User: The target is an ArsR family transcriptional regulator from Nitrososphaerota.

Target sequence: MIITTQALKKAILAALADEDMTKILNAVMVISKSVNSIMREQNIPYTTAYRKIKWLLKQGLLVVDRIEITPDGKKSSLVHATLQSIAVKYEQDGMIIVEAEENLNALKKVMKKFLSME

Starting nanobody, numbered sequentially along the chain: QLQLVESGGGLVQAGGSMRLSCAASGTIDIQVMGWHRQAPGKQRELVARITGYLTYYDDSVKGRFTISRDNTKNTVYLQMNSLKVEDTAVYYCAALKQDFAAGPYAKLYWGQGTQVTVSS

The predicted pose of the binder on its target:
Amino acid sequence: MIITTQALKKAILAALADEDMTKILNAVMVISKSVNSIMREQNIPYTTAYRKIKWLLKQGLLVVDRIEITPDGKKSSLVHATLQSIAVKYEQDGMIIVEAEENLNALKKVMKKFLSME
Amino acid sequence: QLQLVESGGGLVQAGGSMRLSCAASGTIDIQVMGWHRQAPGKQRELVARITGYLTYYDDSVKGRFTISRDNTKNTVYLQMNSLKVEDTAVYYCAALKQDFAAGPYAKLYWGQGTQVTVSS
């Protein structure tokens, strides 16, 4: 789908320009992961990963899939990317077109009550 | 506890426009907000939803309705253009709260509903 919302378009472009955010999005494009798992796998400092994940959640580029209890009894949020592919086109007239596809697997879990799906 | 306060609605002629508002009290960590509608004798159906800035529309309203969000006020708007008689329904604001640090379950909250009547 073509992204027509200016705020979402700007958020997508900002995320793609950030090396940490692209690592985060790629890490959770197929399966949900905790902040700690993303931090370790992508070698991103905890404070940086936490801040950028919160920002991505606020934009709608991530969702919380579920909460898990770790072996030490602490709560750990698992996040998933909301988009599975993003294409950016820079046209001859200077127009920027952002195309993206929703990740239906991630969205099914969050959206069950809204979609009224069986 | 989350409360949803709806405003807007009423009577409008076919071809007209109307804007619904829904303000959520409480936390700013609402994952999804949107609108459902229920026509007399029919089941409640999804009209539009927004997650952050990511939007979705039912095919019956695509191109005519626009959902938007003011994250500074935790408010969503539904701009309804080119209204048809079949758009007549009670419109319910809905919110799905799932805090980043909260427990494992999403909780669905509903507004009281607002009547939208489109006359020919």
């Amino acid at each position: 789908m073509i992204i027509t919302t200016q705020a979402l378009k700007k958020a997508i472009l900002a995320a793609l320009a950030d090396e940490d955010m692209t690592k985060i999005l790629n890490a959770v494009m197929v399966i949900s992961k905790s902040v700690n798992s993303i931090m370790r796998e992508q070698n991103i400092p905890y404070t940086t990963a936490y801040r950028k994940i919160k920002w991505l959640l606020k934009q709608g580029l991530l969702v919380v899939d579920r909460i898990e209890i770790t072996p030490d009894g602490k709560k750990s949020s698992l996040v998933h990317a909301t988009l599975q592919s993003i294409a950016v086109k820079y046209e001859q007239d200077g127009m920027i077109i952002v195309e993206a596809e929703e990740n239906l697997n991630a969205l099914k879990k969050v959206m069950k009550k809204f979609l009224s799906m069986e | 506890q989350l409360q949803l306060v709806e405003s807007g609605g009423g009577l409008v002629q076919a071809g007209g426009s109307m804007r619904l508002s829904c303000a959520a009290s409480g936390t700013i960590d609402i994952q999804v907000m949107g609108w459902h509608r229920q026509a007399p004798g029919k089941q409640r159906e999804l009209v539009a939803r927004i997650t952050g800035y990511l939007t979705y529309y039912d095919d019956s309203v695509k191109g005519r309705f626009t959902i938007s969000r003011d994250n500074t006020k935790n408010t969503v708007y539904l701009q309804m253009n080119s209204l048809k008689v079949e758009d007549t329904a009670v419109y319910y604001c809905a919110a799905l709260k799932q805090d980043f640090a909260a427990g494992p379950y999403a909780k669905l909250y509903w507004g009281q509903g607002t009547q939208v009547t489109v006359s020919s």

Expert: All the structures and effects on binding here are a prediction model's plausible estimates, not measurements.

User: The binder's Leu54, in CDR2, rests against the target's Leu8, Leu83 and Glu102. What does Leu54→Tyr do?

Expert: It is predicted to destabilize the complex severely. No reliable pose emerges, so I can only infer that the aromatic ring is too bulky for the space leucine occupies.

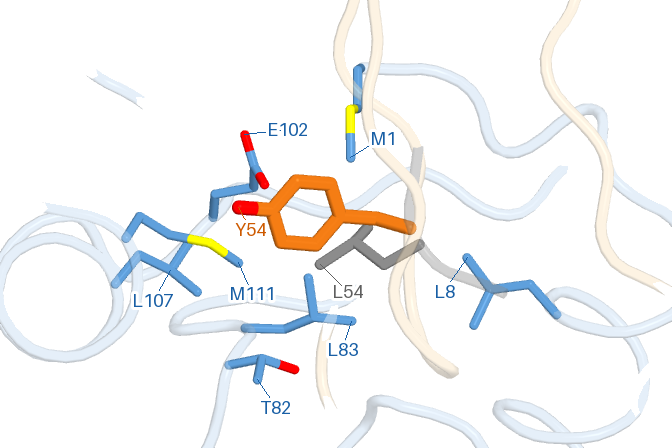
Leu54→Tyr overlaid on the baseline pose near target Leu8, Leu83 and Glu102, with the old side chain gray, the new one orange and target residues blue. In every panel, a dashed line is a polar contact in that particular model; the description keeps to bonds found in a majority of the models.

User: Arg49 in CDR2 forms a salt bridge with target Glu102 and touches Met111. How does Arg49→Asn fare?

Expert: This variant comes out far behind in the prediction, and its placement is uncertain. Asparagine is short and neutral, so it presumably gives up both the charge pairing and arginine's reach.

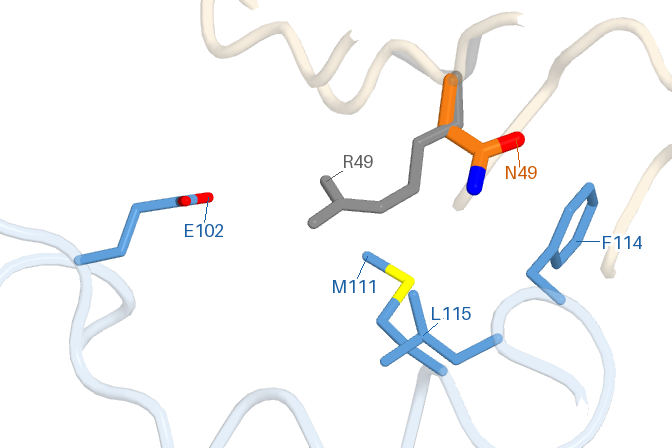
Arg49→Asn on the baseline pose, with target Glu102, Met111 and Phe114.

User: What about Leu108→Trp in CDR3, where leucine lies against target Phe114?

Expert: The nanobody is predicted to bind much more weakly. There is no dependable structure to inspect, but tryptophan may overcrowd the binder residues that surround Phe114.

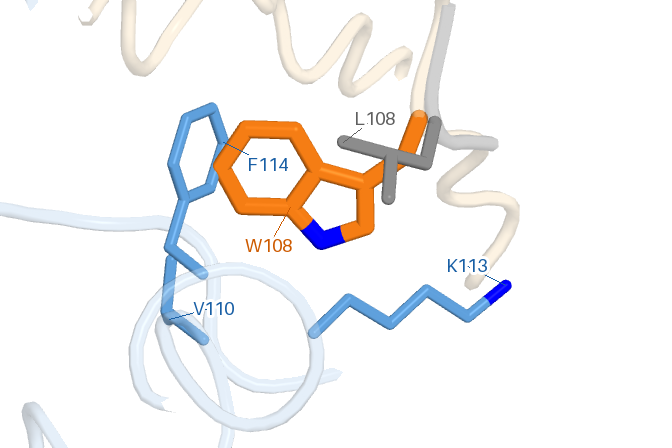
Leu108→Trp on the baseline pose, beside target Val110, Lys113 and Phe114.

User: Tyr53 in CDR2 contacts target Ala7, Leu8 and Gln59, and shares a backbone hydrogen bond with Gln59. And Tyr53→Ile?

Expert: It is inferior by the score, with no trustworthy pose. Isoleucine could still make a backbone bond, so the likelier loss is the ring's broad packing surface.

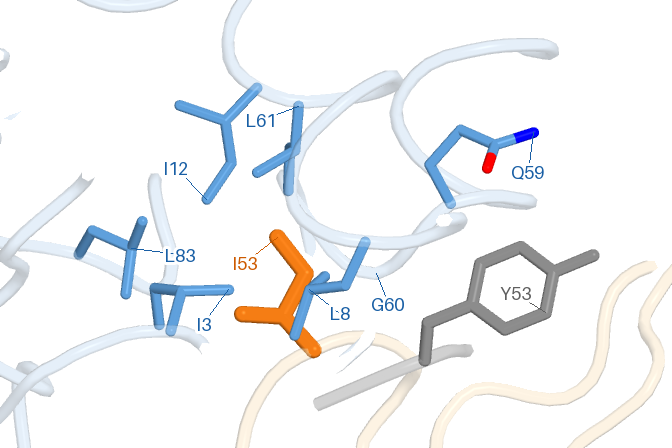
Tyr53→Ile with target Leu8, Gln59 and Leu83.

User: Ala94 in CDR3 also touches target Phe114. What happens with Ala94→Tyr?

Expert: The mutation is predicted to be very damaging, and the binding arrangement is unresolved. Alanine's small size probably leaves room for the target's ring, which tyrosine would take away.

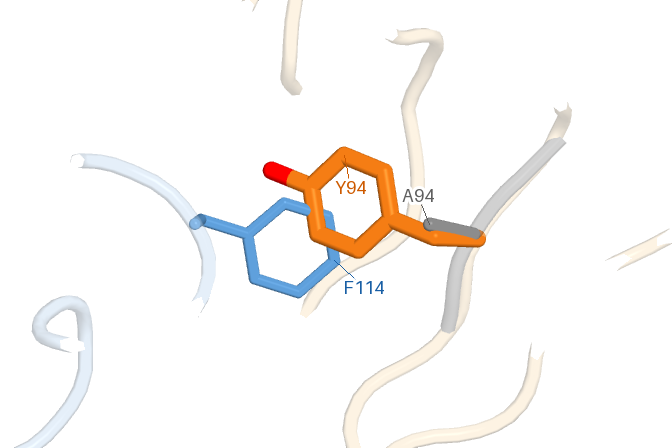
Ala94→Tyr on the baseline pose, next to target Phe114.

User: Back at binder Leu54, against target Leu8, Leu83 and Glu102, how does Leu54→Arg do?

Expert: It falls far behind in the prediction and yields no reliable pose. Arginine could in principle pair with Glu102, but this result and the tyrosine one suggest that the site prefers a compact hydrophobic residue.

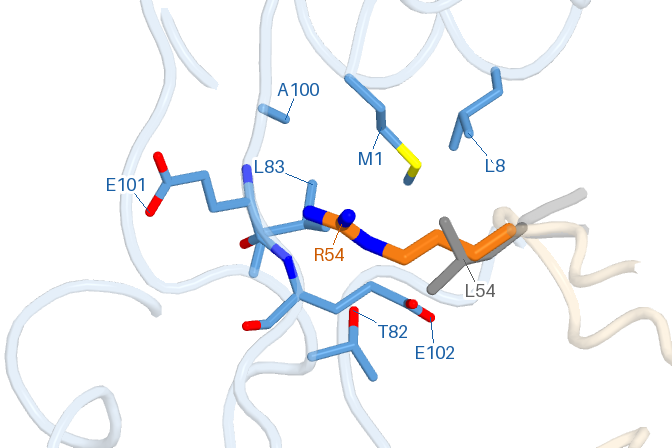
Leu54→Arg on the baseline pose, near target Leu8, Leu83 and Glu102.

User: What if the binder's Arg49, which meets target Glu102 and Met111, undergoes Arg49→Lys?

Expert: Weaker binding is predicted, again without a settled pose. Positive charge alone seems insufficient, so arginine's length or its flat guanidinium group may matter.

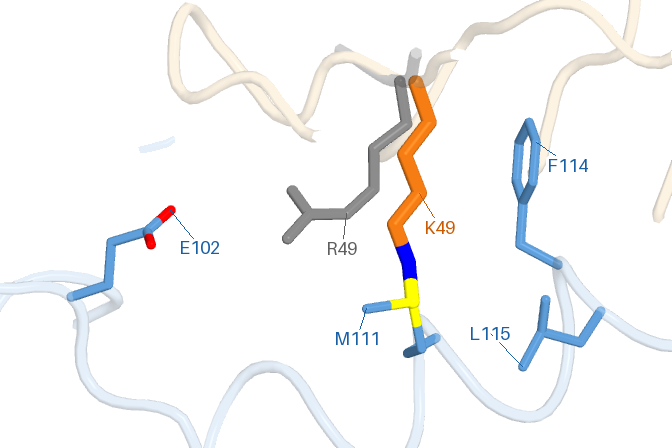
Arg49→Lys with target Glu102, Met111 and Phe114.

User: Thr51 in CDR2 only grazes target Gln59, Gly60, Val63 and Met111. What does Thr51→Ile do?

Expert: It is predicted to stabilize the complex greatly, and this variant becomes the baseline. Ile51 settles against Val110 on a target helix, while Gln31 in CDR1 gains hydrogen bonds to the backbone of target Leu57 and Leu62. A larger nonpolar side chain probably fills a hydrophobic gap that threonine leaves open.

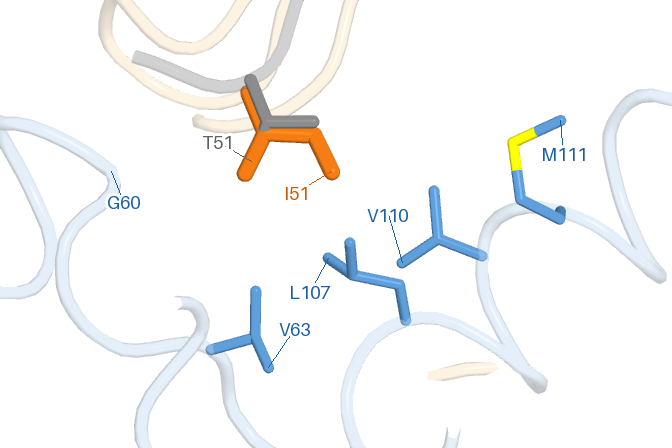
Thr51→Ile among target Val63, Leu107, Val110 and Met111.

User: Its neighbor Gly52 brushes target Lys58, Gln59 and Gly60. How about Gly52→Ala?

Expert: By the score it is far inferior to the new baseline. Alanine contacts Gln59, but the binder shifts, losing both new Gln31 bonds and the backbone bond from its Tyr53 to Gln59. The loop may need glycine's small size or backbone freedom.

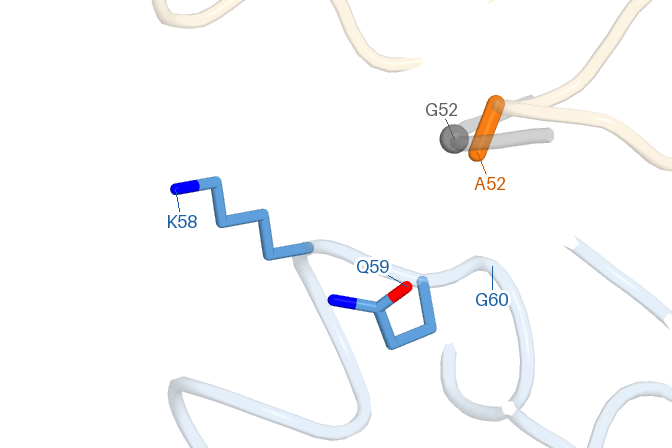
Gly52→Ala beside target Lys58, Gln59 and Gly60.

User: In this baseline, Leu96 in CDR3 leans on target Lys113 and Phe114. What comes of Leu96→Tyr?

Expert: Binding is predicted to be much weaker. Tyrosine keeps both contacts and adds a hydrogen bond to Lys113, so the contacts do not explain the drop.

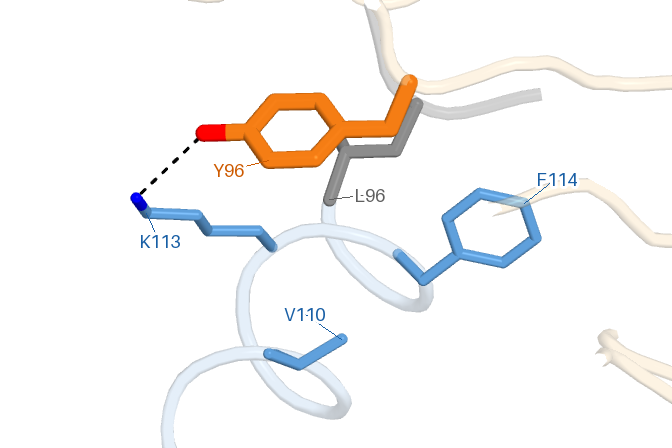
Leu96→Tyr with target Val110, Lys113 and Phe114.

User: Binder Ile51 sits against target Val110. What does Ile51→Tyr do?

Expert: It is predicted to be strongly destabilizing. Tyrosine instead meets target Gly60 and Val63 and hydrogen-bonds to the Leu62 backbone. The backbone of binder Ala106 gains a bond to target Lys113, but binder Gln31 loses its bond to Leu62 and Arg49 its salt bridge. Fitting the ring in seems to cost more than it returns.

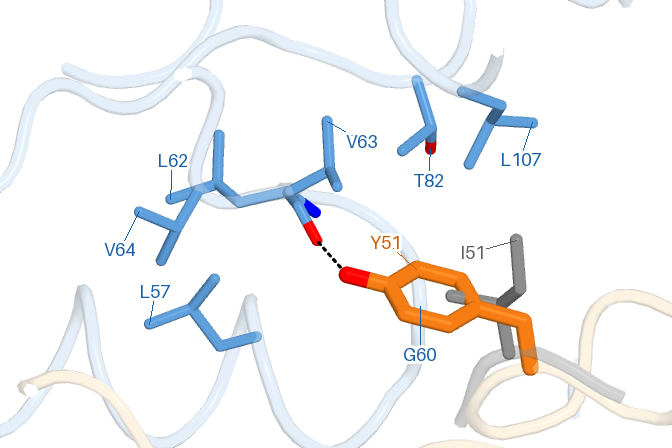
Ile51→Tyr near target Gly60, Leu62 and Val63.

User: Val32 in CDR1 touches target Val110 and Phe114. And Val32→Glu?

Expert: That variant comes out far behind in the prediction. The binder adopts a different pose, with glutamate against target Leu115, probably because burying a charge in this hydrophobic patch is costly.

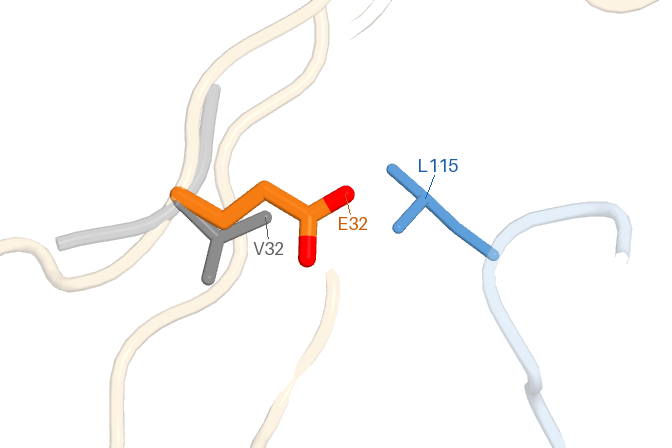
Val32→Glu near target Leu115, with the old binder overlaid on the new pose.

User: How does Ile51→Gln compare with the binder's isoleucine on target Val110?

Expert: It is predicted to be highly damaging. Glutamine bonds to the target's Leu62 backbone and the pose shifts. Binder Asp29 gains a salt bridge with target Lys54, while binder Gln31 and His36 trade hydrogen bonds to the target backbone for packing contacts. Taken with threonine and tyrosine, this suggests that position 51 needs a fully nonpolar side chain of moderate size.

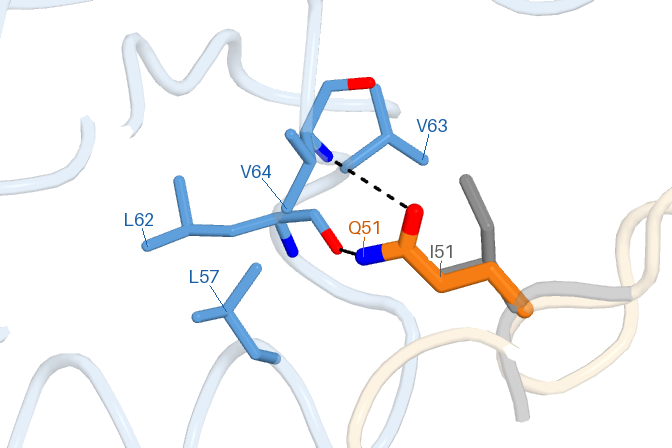
Ile51→Gln near target Leu57, Leu62 and Val63, with the old binder overlaid on the new pose.

User: Binder Arg49 now pairs with target Glu102 and contacts Met111 and Phe114. What about Arg49→Leu?

Expert: The variant is inferior by the score. Leucine retains only Phe114. As with asparagine and lysine, the replacement apparently cannot match arginine's combination of charge pairing and packing.

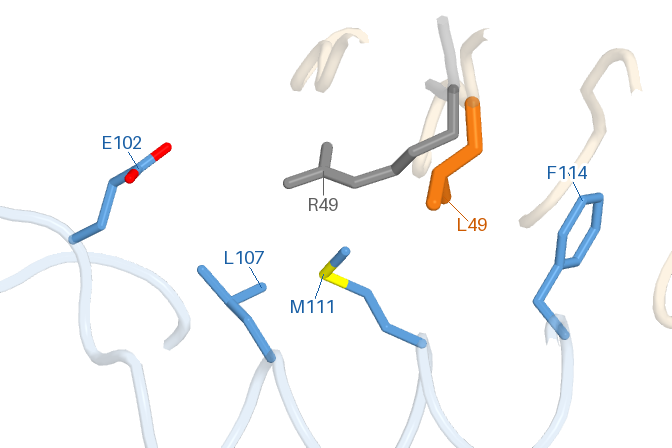
Arg49→Leu with target Glu102, Met111 and Phe114.

User: Lys97 in CDR3 has no consistent contact with the target. What does Lys97→Ala do?

Expert: It is predicted to be advantageous, and joins Ile51 in the baseline. Alanine makes no lasting contact either. Binder Gln31 now rests on target Val64 and loses its bonds to Leu57 and Leu62. These contacts do not account for the gain, which may come indirectly from the loop's shape.

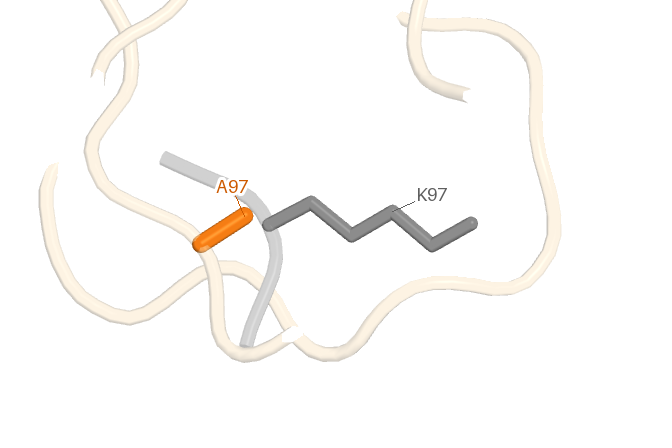
Lys97→Ala, with no target residue close enough to draw.

User: Next to it, Gln98 lies against target Val64 and Ile67. How does Gln98→Tyr fare?

Expert: It comes out behind in the prediction. Tyrosine keeps both contacts and adds a hydrogen bond to the Val64 backbone. Elsewhere, binder Leu46, Arg49 and Leu96 gain contacts, but Val32, Ile51 and Leu96 lose touch with target Met111. That rearrangement may outweigh the new bond.

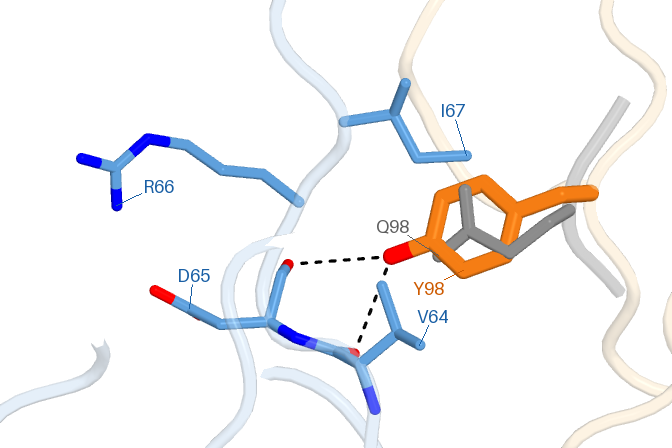
Gln98→Tyr alongside target Val64, Asp65, Arg66 and Ile67.

User: Pro104 in CDR3 shares a backbone hydrogen bond with target Ile67. What happens with Pro104→Ser?

Expert: This variant is predicted to bind more tightly and becomes the baseline. Serine only skims Ile67. Binder Asp29 gains a salt bridge with target Lys54, and binder Leu46 and Arg49 pick up target Leu115 and Met111, respectively, while binder Gln31 and Val32 lose some packing. Removing proline's rigidity may let the interface settle differently.

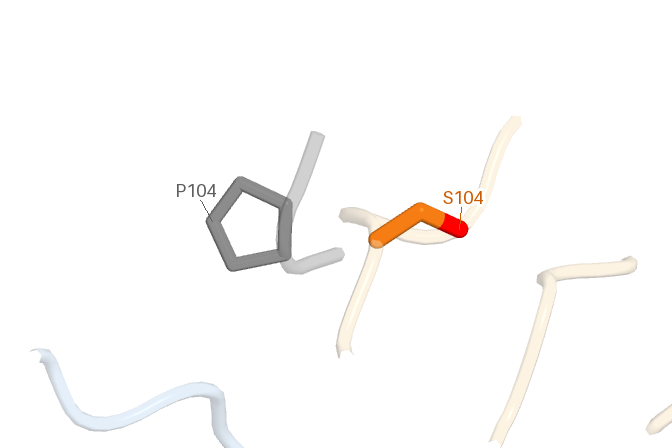
Pro104→Ser with the old binder overlaid on the new pose and no target residue close enough to draw.

User: Which design is best overall?

Expert: The one carrying Thr51→Ile, Lys97→Ala and Pro104→Ser. It is far superior to the start by the score, and its interface is predicted with confidence.

Final sequence: QLQLVESGGGLVQAGGSMRLSCAASGTIDIQVMGWHRQAPGKQRELVARIIGYLTYYDDSVKGRFTISRDNTKNTVYLQMNSLKVEDTAVYYCAALAQDFAAGSYAKLYWGQGTQVTVSS

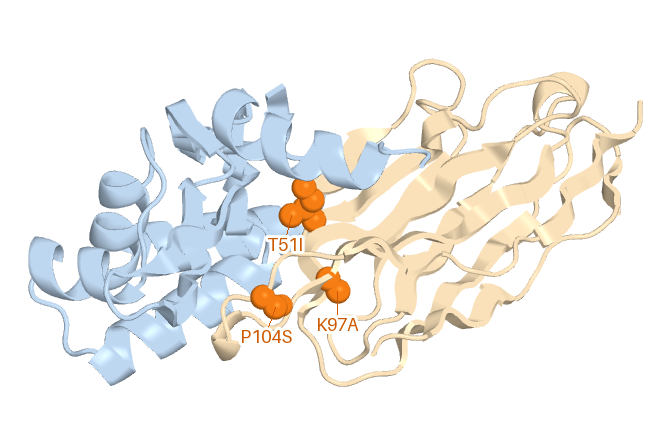
The final complex, with the target pale blue, the binder pale orange and side chains that differ from the start as orange spheres.

User: What does this target want from a binder?

Expert: The predictions favor a close-fitting, largely hydrophobic enclosure for target Phe114, built from the binder's Val32, Ala94 and Leu108 and its framework residues His36 and Leu46. In CDR2 they favor arginine at 49 to pair with target Glu102, a medium-sized aliphatic residue at 51, glycine at 52, and tyrosine at 53 and leucine at 54 against target Leu8.

In CDR3, Phe100 fills another patch, around target Val35, Tyr50 and Leu57, though no variant tests it. Alanine at 97 and serine at 104 are preferred, probably for indirect reasons.

The predictions argue against large aromatics at binder positions 51, 54, 94, 96, 98 and 108, and against glutamate at 32 or arginine at 54. An added hydrogen bond does not rescue the replacements at 51, 96 or 98, so the expected best course is to keep the snug nonpolar packing and the Arg49 salt bridge intact.